# Mutating a nanobody against bacterial acyl carrier protein

The target is a bacterial acyl carrier protein: MTTPQYDAIFQKVEVLLKEYAPQPVPIQEDTELINDLGFDSLRVMEMLEEVEDAFDITYPLNDLSNLRTVKDFISQIQHIIEKS

The starting nanobody, numbered sequentially along its chain: DVQLVESGGGLVQPGGSLRLSCAASGRTVSTQYMGWFRQAPGKAREFVVAIMLSGRTQDAVSLEGRFTISRDNAKNTVYLQINSLRPEDTAVYYCASFTIRIDPDGNIILAYDYWGQGTLVTVSS

Every structure and every effect on binding here is computed rather than measured.

## Thr28→Pro

Does binding go up, go down or stay flat after Thr28→Pro in the binder? Flat, by prediction. Neither threonine nor proline makes steady contact with the target from this CDR1 position, and the starting design stays.

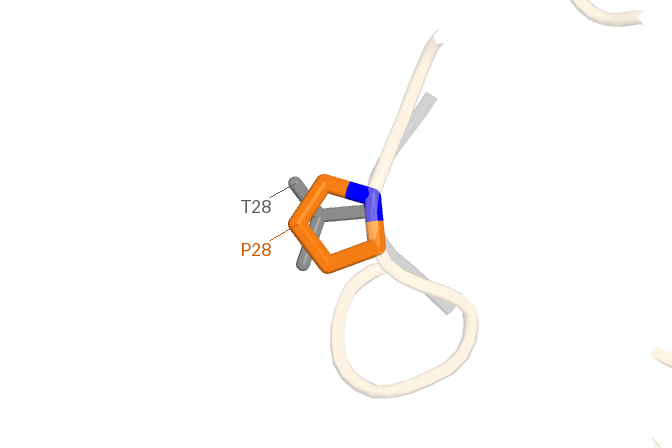
Thr28→Pro, with the old side chain gray and the new one orange; target residues, blue in close-ups, are too distant to appear. Only one of the repeated predictions is pictured each time, with dashes for its possible hydrogen bonds; the text goes by what most predictions agree on, which may be fewer bonds.

## Thr57→Asn/Ile102→Met/Leu110→Met

Does Thr57→Asn/Ile102→Met/Leu110→Met bind more tightly than the starting design? No, it is predicted to bind far less tightly. The binder's Ile102 lay against target Ile34, Asp40 and Ser41, its Leu110 against target Leu61, and its Thr57 only grazed target Thr58. The mutant cannot be placed reliably, and we cannot blame any one mutation.

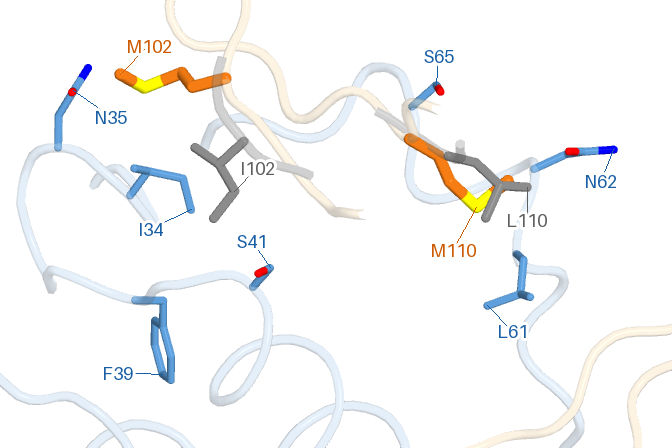
Ile102→Met/Leu110→Met, with target residues including Ile34, Ser41 and Leu61.

## Ile102→Arg

What should we expect from Ile102→Arg alone? Binding is expected to fall sharply. No reliable bound arrangement emerges, but the CDR3 isoleucine's place beside target Ile34 probably suits a compact hydrophobic group better than a long, charged one, even with target Asp40 nearby.

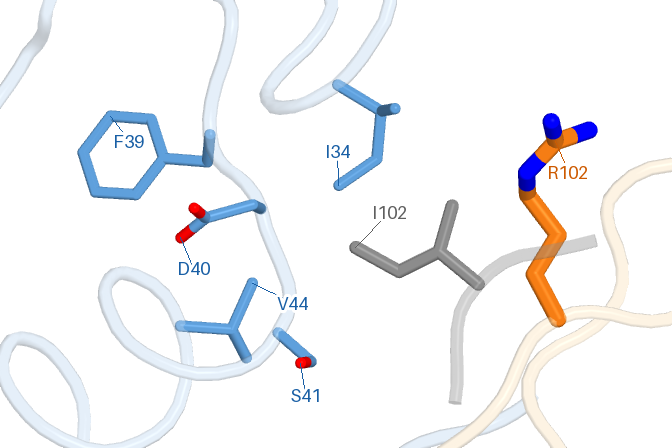
Ile102→Arg laid onto the earlier design's pose, near target Ile34, Asp40 and Ser41.

## Gly106→Lys

Does Gly106→Lys give the target a stronger partner? No, an equivalent one is predicted. Glycine only brushes target Ile34, Asn35 and Arg68, whereas lysine rests against the first two. The added contact brings no evident gain, so glycine stays.

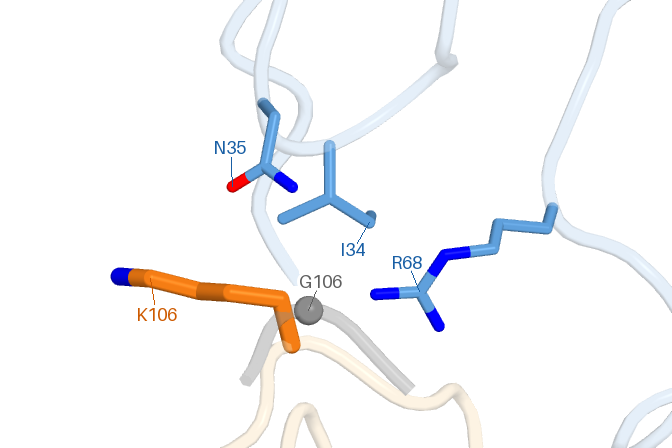
Gly106→Lys beside target Ile34, Asn35 and Arg68.

## Met52→Asp/Arg56→Phe/Ile102→Met

Up, down or flat after Met52→Asp/Arg56→Phe/Ile102→Met? Predicted binding is far down. The binder's Arg56 had formed salt bridges with target Asp53 and Asp56, and its Met52 touched target Leu61. Removing a positive charge and adding a negative one plausibly suits this acidic surface poorly, but binder Ile102 changes too, and the mutant has no trustworthy pose.

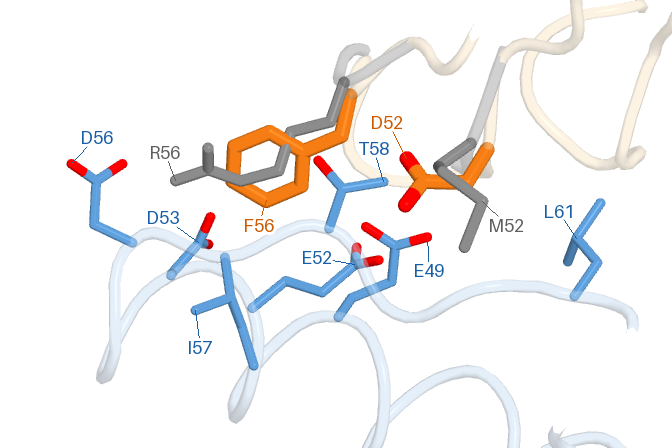
Met52→Asp/Arg56→Phe laid onto the earlier design's pose, near target Glu52, Asp53, Asp56 and Leu61.

## Leu53→Ile/Ile102→Thr/Gly106→Val

Does Leu53→Ile/Ile102→Thr/Gly106→Val hold the target more tightly? No, less tightly, according to the prediction. The binder's Leu53 had leaned on target Met45 and Glu49, and its Ile102 on the patch around target Ile34. The new placement is too uncertain to explain the loss, and the starting design remains the best so far.

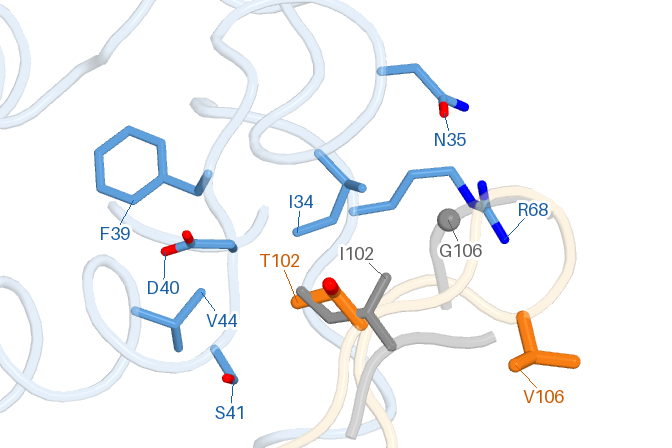
Ile102→Thr/Gly106→Val near target Ile34, Asn35, Ser41 and Arg68.

## Tyr33→Asp

What is the expected effect of Tyr33→Asp? It is expected to enhance binding, and it is carried forward. The CDR1 tyrosine lay against target Met45 and Leu61, while aspartate makes no lasting contact. Meanwhile binder Arg56 gains salt bridges to target Glu49 and Glu52 and loses the one to target Asp56, and binder Leu53 leaves target Met45. Removing the bulky ring may let CDR2 settle better against the acidic helix.

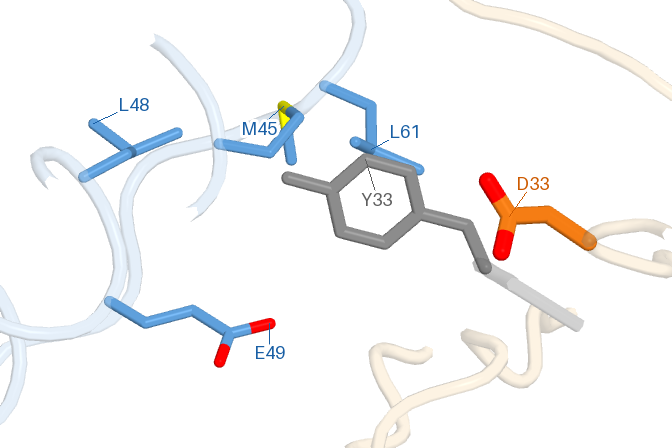
Tyr33→Asp with target Met45, Leu48, Glu49 and Leu61.

## Ser54→Asp

Does Ser54→Asp make a stronger partner than the best design so far? No, the computed partner is much weaker. Serine's hydrogen bond to target Glu49 disappears, as does the salt bridge from binder Arg56 to target Asp53. The aspartate finds no steady contact, probably because it and the target's Glu49 repel each other.

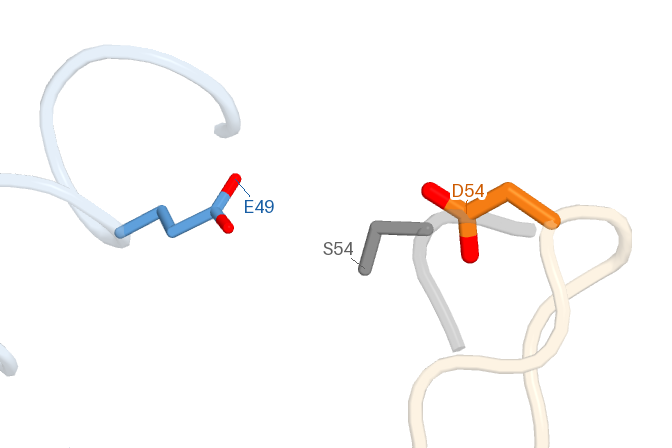
Ser54→Asp beside target Glu49.

## Met52→Arg

Which way does binding move after Met52→Arg? Up, in the prediction, and this becomes the best design so far. Methionine touched only target Leu61. Arginine keeps that contact, reaches target Met45, forms salt bridges with target Glu49 and Glu52, and takes over from binder Gln58 in hydrogen bonding to the backbone of target Tyr59. A long stalk with a positive tip seems well matched to this border between hydrophobic and acidic surfaces.

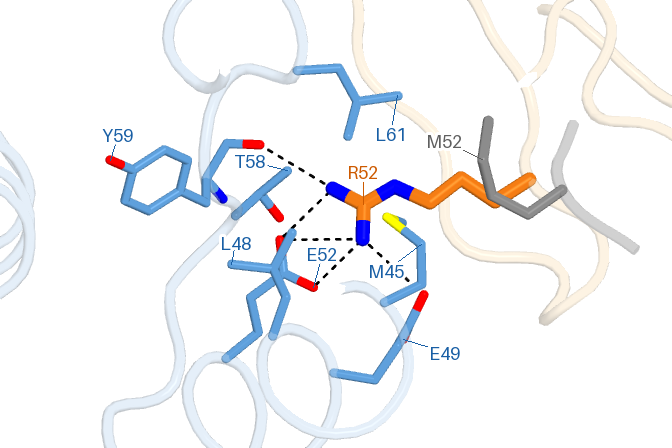
Met52→Arg among target Met45, Glu49, Glu52, Tyr59 and Leu61.

## Thr28→Pro/Gln32→Leu/Leu110→Val

Does Thr28→Pro/Gln32→Leu/Leu110→Val bind more tightly than the best design so far? Yes, modelled binding is tighter, and all three mutations are kept. Binder positions 28 and 32 make no steady contact before or after. At 110, leucine met target Leu61 and Asn62, while the shorter valine meets target Leu64. That may be a better hydrophobic fit, but valine's share of the gain is not isolated.

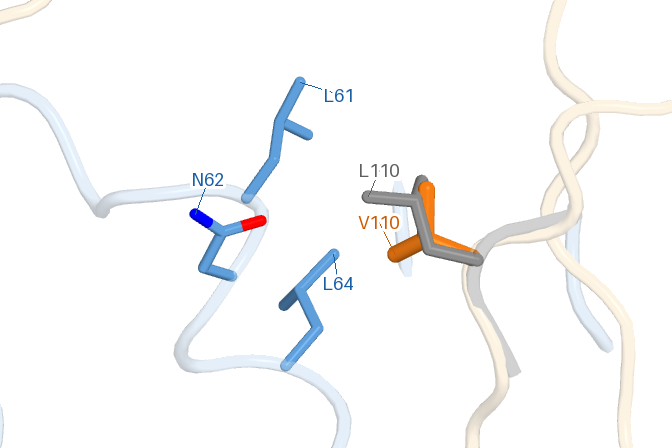
Leu110→Val with target Leu61, Asn62 and Leu64.

## Pro104→Ser

What should Pro104→Ser do to binding? It is expected to have essentially no effect, and it is not kept. Neither residue engages the target steadily, and CDR3 appears not to need proline's rigidity here.

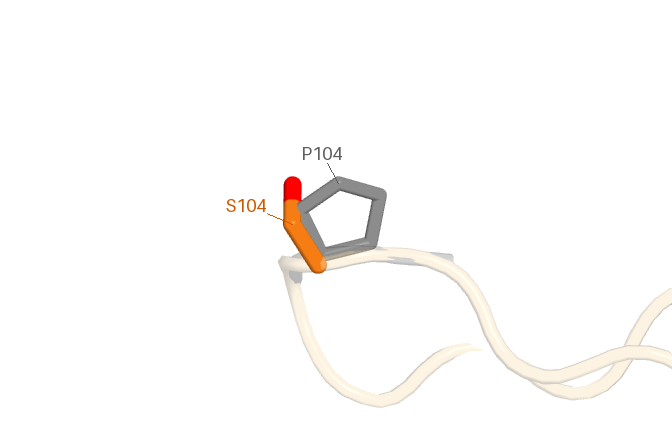
Pro104→Ser, with no target residue near enough to draw.

## Gly106→Arg

Does the target get a stronger partner with Gly106→Arg? No, a weaker one is predicted. Arginine lies against target Ile34 and Asn35, which glycine only skimmed, but brings its charge close to target Arg68. Hydrogen bonds from binder Arg52 to target Tyr59 and from binder Asp105 to target Asn35 also vanish. Repulsion may contribute, though lysine was tolerated in an earlier design, so charge alone is an incomplete explanation.

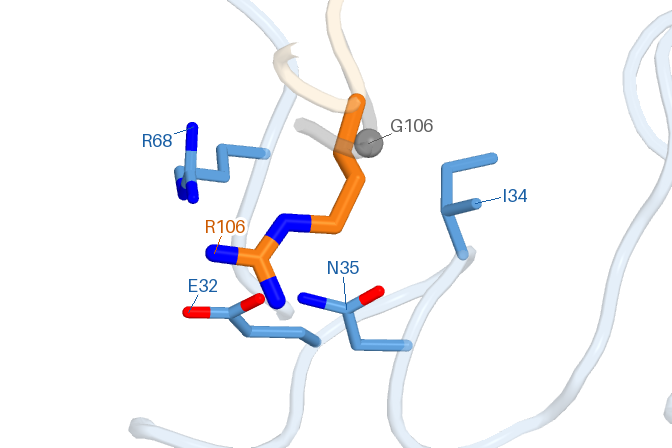
Gly106→Arg near target Glu32, Ile34, Asn35 and Arg68.

## Phe98→Ala

Is binding up, down or flat with Phe98→Ala? Far down, as computed. The CDR3 phenylalanine rests on target Leu61, which alanine scarcely reaches. Contacts also shift across CDR2, where binder Arg52 loses its salt bridge to target Glu49. The ring may both cover a hydrophobic spot and support the neighboring loop.

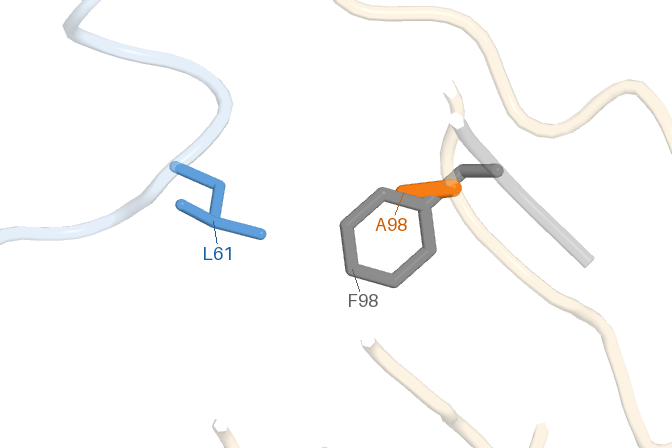
Phe98→Ala beside target Leu61.

## Gly106→Pro

Does Gly106→Pro tighten the hold on the target? No, the predicted hold is about as tight, and glycine stays. Proline adds packing against target Ile34 and Asn35, and binder Val110 gains target Leu61, perhaps offsetting lost hydrogen bonds to target Asn35, Tyr59 and Arg68. The first two bonds also went with Gly106→Arg, so their loss alone is unlikely to explain that result.

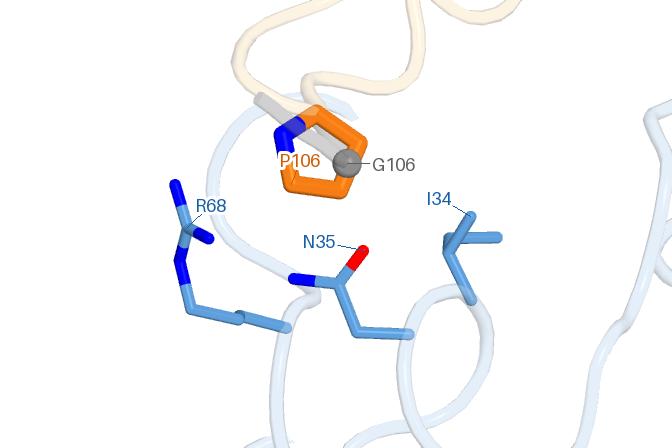
Gly106→Pro with target Ile34, Asn35 and Arg68.

## Leu32→Tyr/Arg52→Met/Val110→Leu

What effect should Leu32→Tyr/Arg52→Met/Val110→Leu have? It is expected to diminish binding. Back at binder position 52, methionine touches target Leu61 but gives up the salt bridges to target Glu49 and Glu52. Binder Leu110 reaches target Leu61 as well as Leu64, and binder Tyr32 makes no steady contact. The loss fits the earlier gain from Arg52 alone, although the other two mutations may contribute.

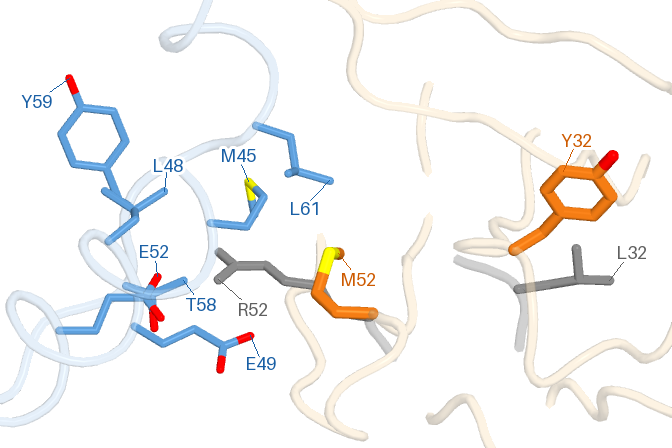
Leu32→Tyr/Arg52→Met, with target residues including Met45, Glu49, Glu52 and Leu61.

## Ser54→Ala/Arg56→Tyr/Phe98→Tyr

Is Ser54→Ala/Arg56→Tyr/Phe98→Tyr a stronger partner than the best design so far? No, a far weaker one in the prediction. Binder Tyr56 hydrogen bonds to target Asp53 but cannot replace arginine's salt bridges to target Glu52 and Asp53. Binder Ala54 loses serine's hydrogen bond to target Glu49, while binder Tyr98 still covers target Leu61. The lost charge is a reasonable suspect, but this design cannot separate the three.

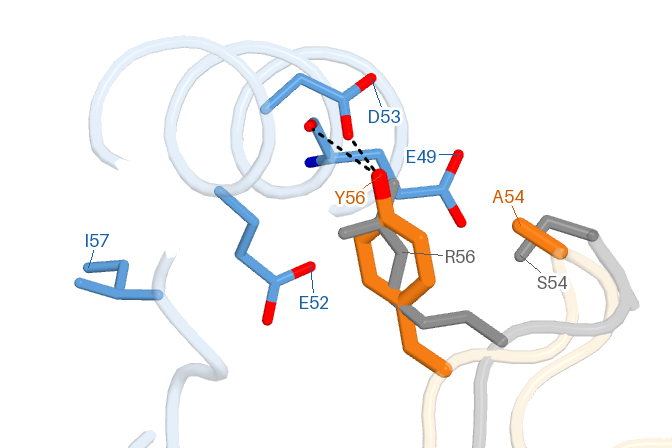
Ser54→Ala/Arg56→Tyr near target Glu49, Glu52, Asp53 and Ile57.

## Gln58→Ile/Ile100→Leu/Ile108→Phe

Does binding rise, fall or hold after Gln58→Ile/Ile100→Leu/Ile108→Phe? It is predicted to fall steeply. Binder Ile58 lacks glutamine's hydrogen bond to the backbone of target Leu61. Binder Leu100 keeps its contacts and adds target Leu64, and binder Phe108 meets the same target residues as before: Ile34, Val44, Leu64 and Leu67. These modest changes do not readily explain so large a loss, though side-chain shape may matter.

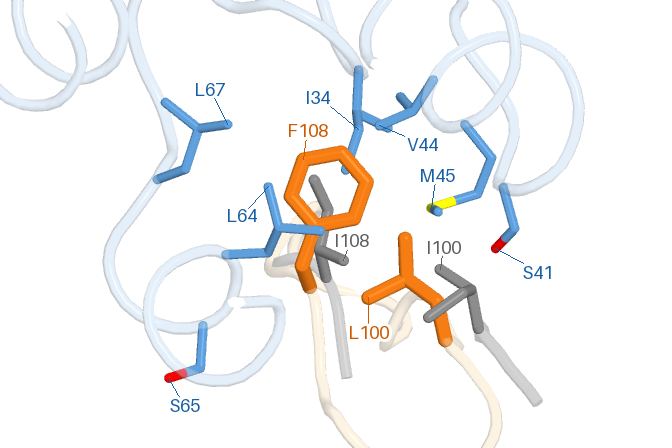
Ile100→Leu/Ile108→Phe among target Ile34, Ser41, Val44, Met45, Leu64 and Leu67.

## Arg56→Met

Does Arg56→Met bind more tightly than the best design so far? No, it is modelled as binding less tightly. Methionine lies against target Glu52 and Thr58, but the salt bridges to target Glu52 and Asp53 are gone. Since methionine is also long and flexible, the missing charge is the likely cause.

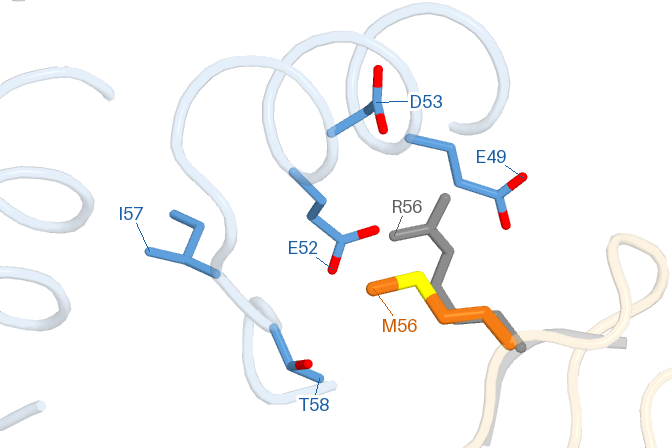
Arg56→Met with target Glu49, Glu52, Asp53 and Thr58.

## Ser54→Ala

What do we expect of Ser54→Ala by itself? No appreciable effect is predicted, and serine stays. The hydrogen bond to target Glu49 goes, while binder Arg56 gains a salt bridge to that glutamate. The bond therefore looks dispensable, suggesting that Ser54→Asp suffered from its charge, and that Ser54→Ala/Arg56→Tyr/Phe98→Tyr owed its loss to more than the alanine.

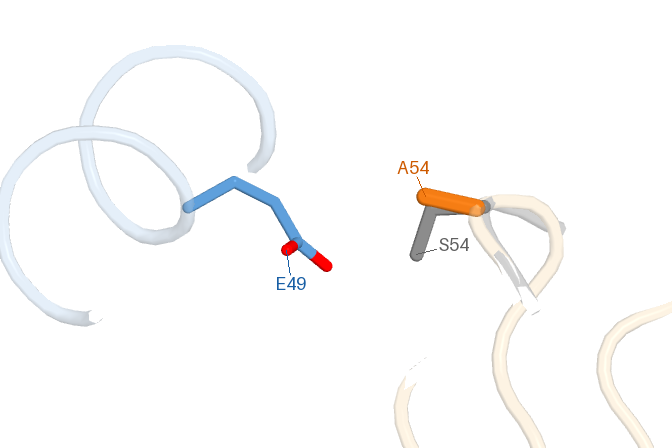
Ser54→Ala beside target Glu49.

## The best design and what the target favors

The best design overall carries Thr28→Pro/Gln32→Leu/Tyr33→Asp/Met52→Arg/Leu110→Val. It is predicted to bind far better than the start, with a confidently modelled interface.

Its sequence is: DVQLVESGGGLVQPGGSLRLSCAASGRPVSTLDMGWFRQAPGKAREFVVAIRLSGRTQDAVSLEGRFTISRDNAKNTVYLQINSLRPEDTAVYYCASFTIRIDPDGNIIVAYDYWGQGTLVTVSS

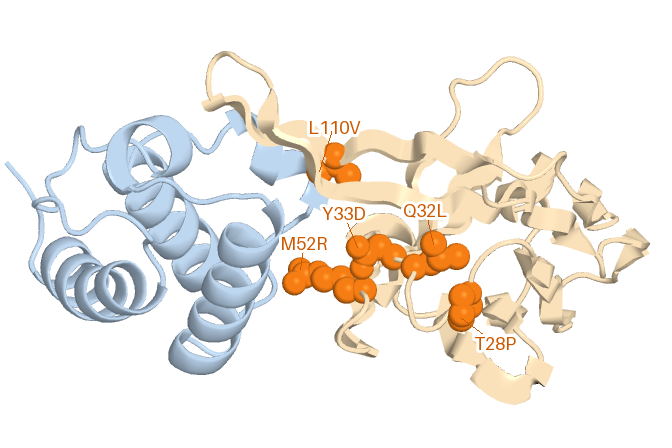
The final complex, with the target pale blue, the binder pale orange and side chains that differ from the start as orange spheres.

So what does this target want? Facing its acidic Glu49, Glu52 and Asp53, the predictions favor arginines at binder positions 52 and 56, with a small neutral residue at 54. At binder position 33 they prefer aspartate to tyrosine, although it gives up direct contact.

On the more hydrophobic surface, they favor keeping binder Phe98 against target Leu61 and binder Ile102 beside target Ile34. The binder's Ile100, Ile108 and Val110 supply branched hydrophobic side chains around target Val44, Met45, Leu64 and Leu67, and its Gln58, Asp105 and Asn107 add hydrogen bonds, though none of these six is tested alone.

The predictions argue against putting aspartate at binder position 54, removing the charge at 52 or 56, stripping the ring from 98, or placing arginine at 102 or 106. They favor positive charge where it meets the acidic helix, and extra contact alone does not reliably improve predicted binding.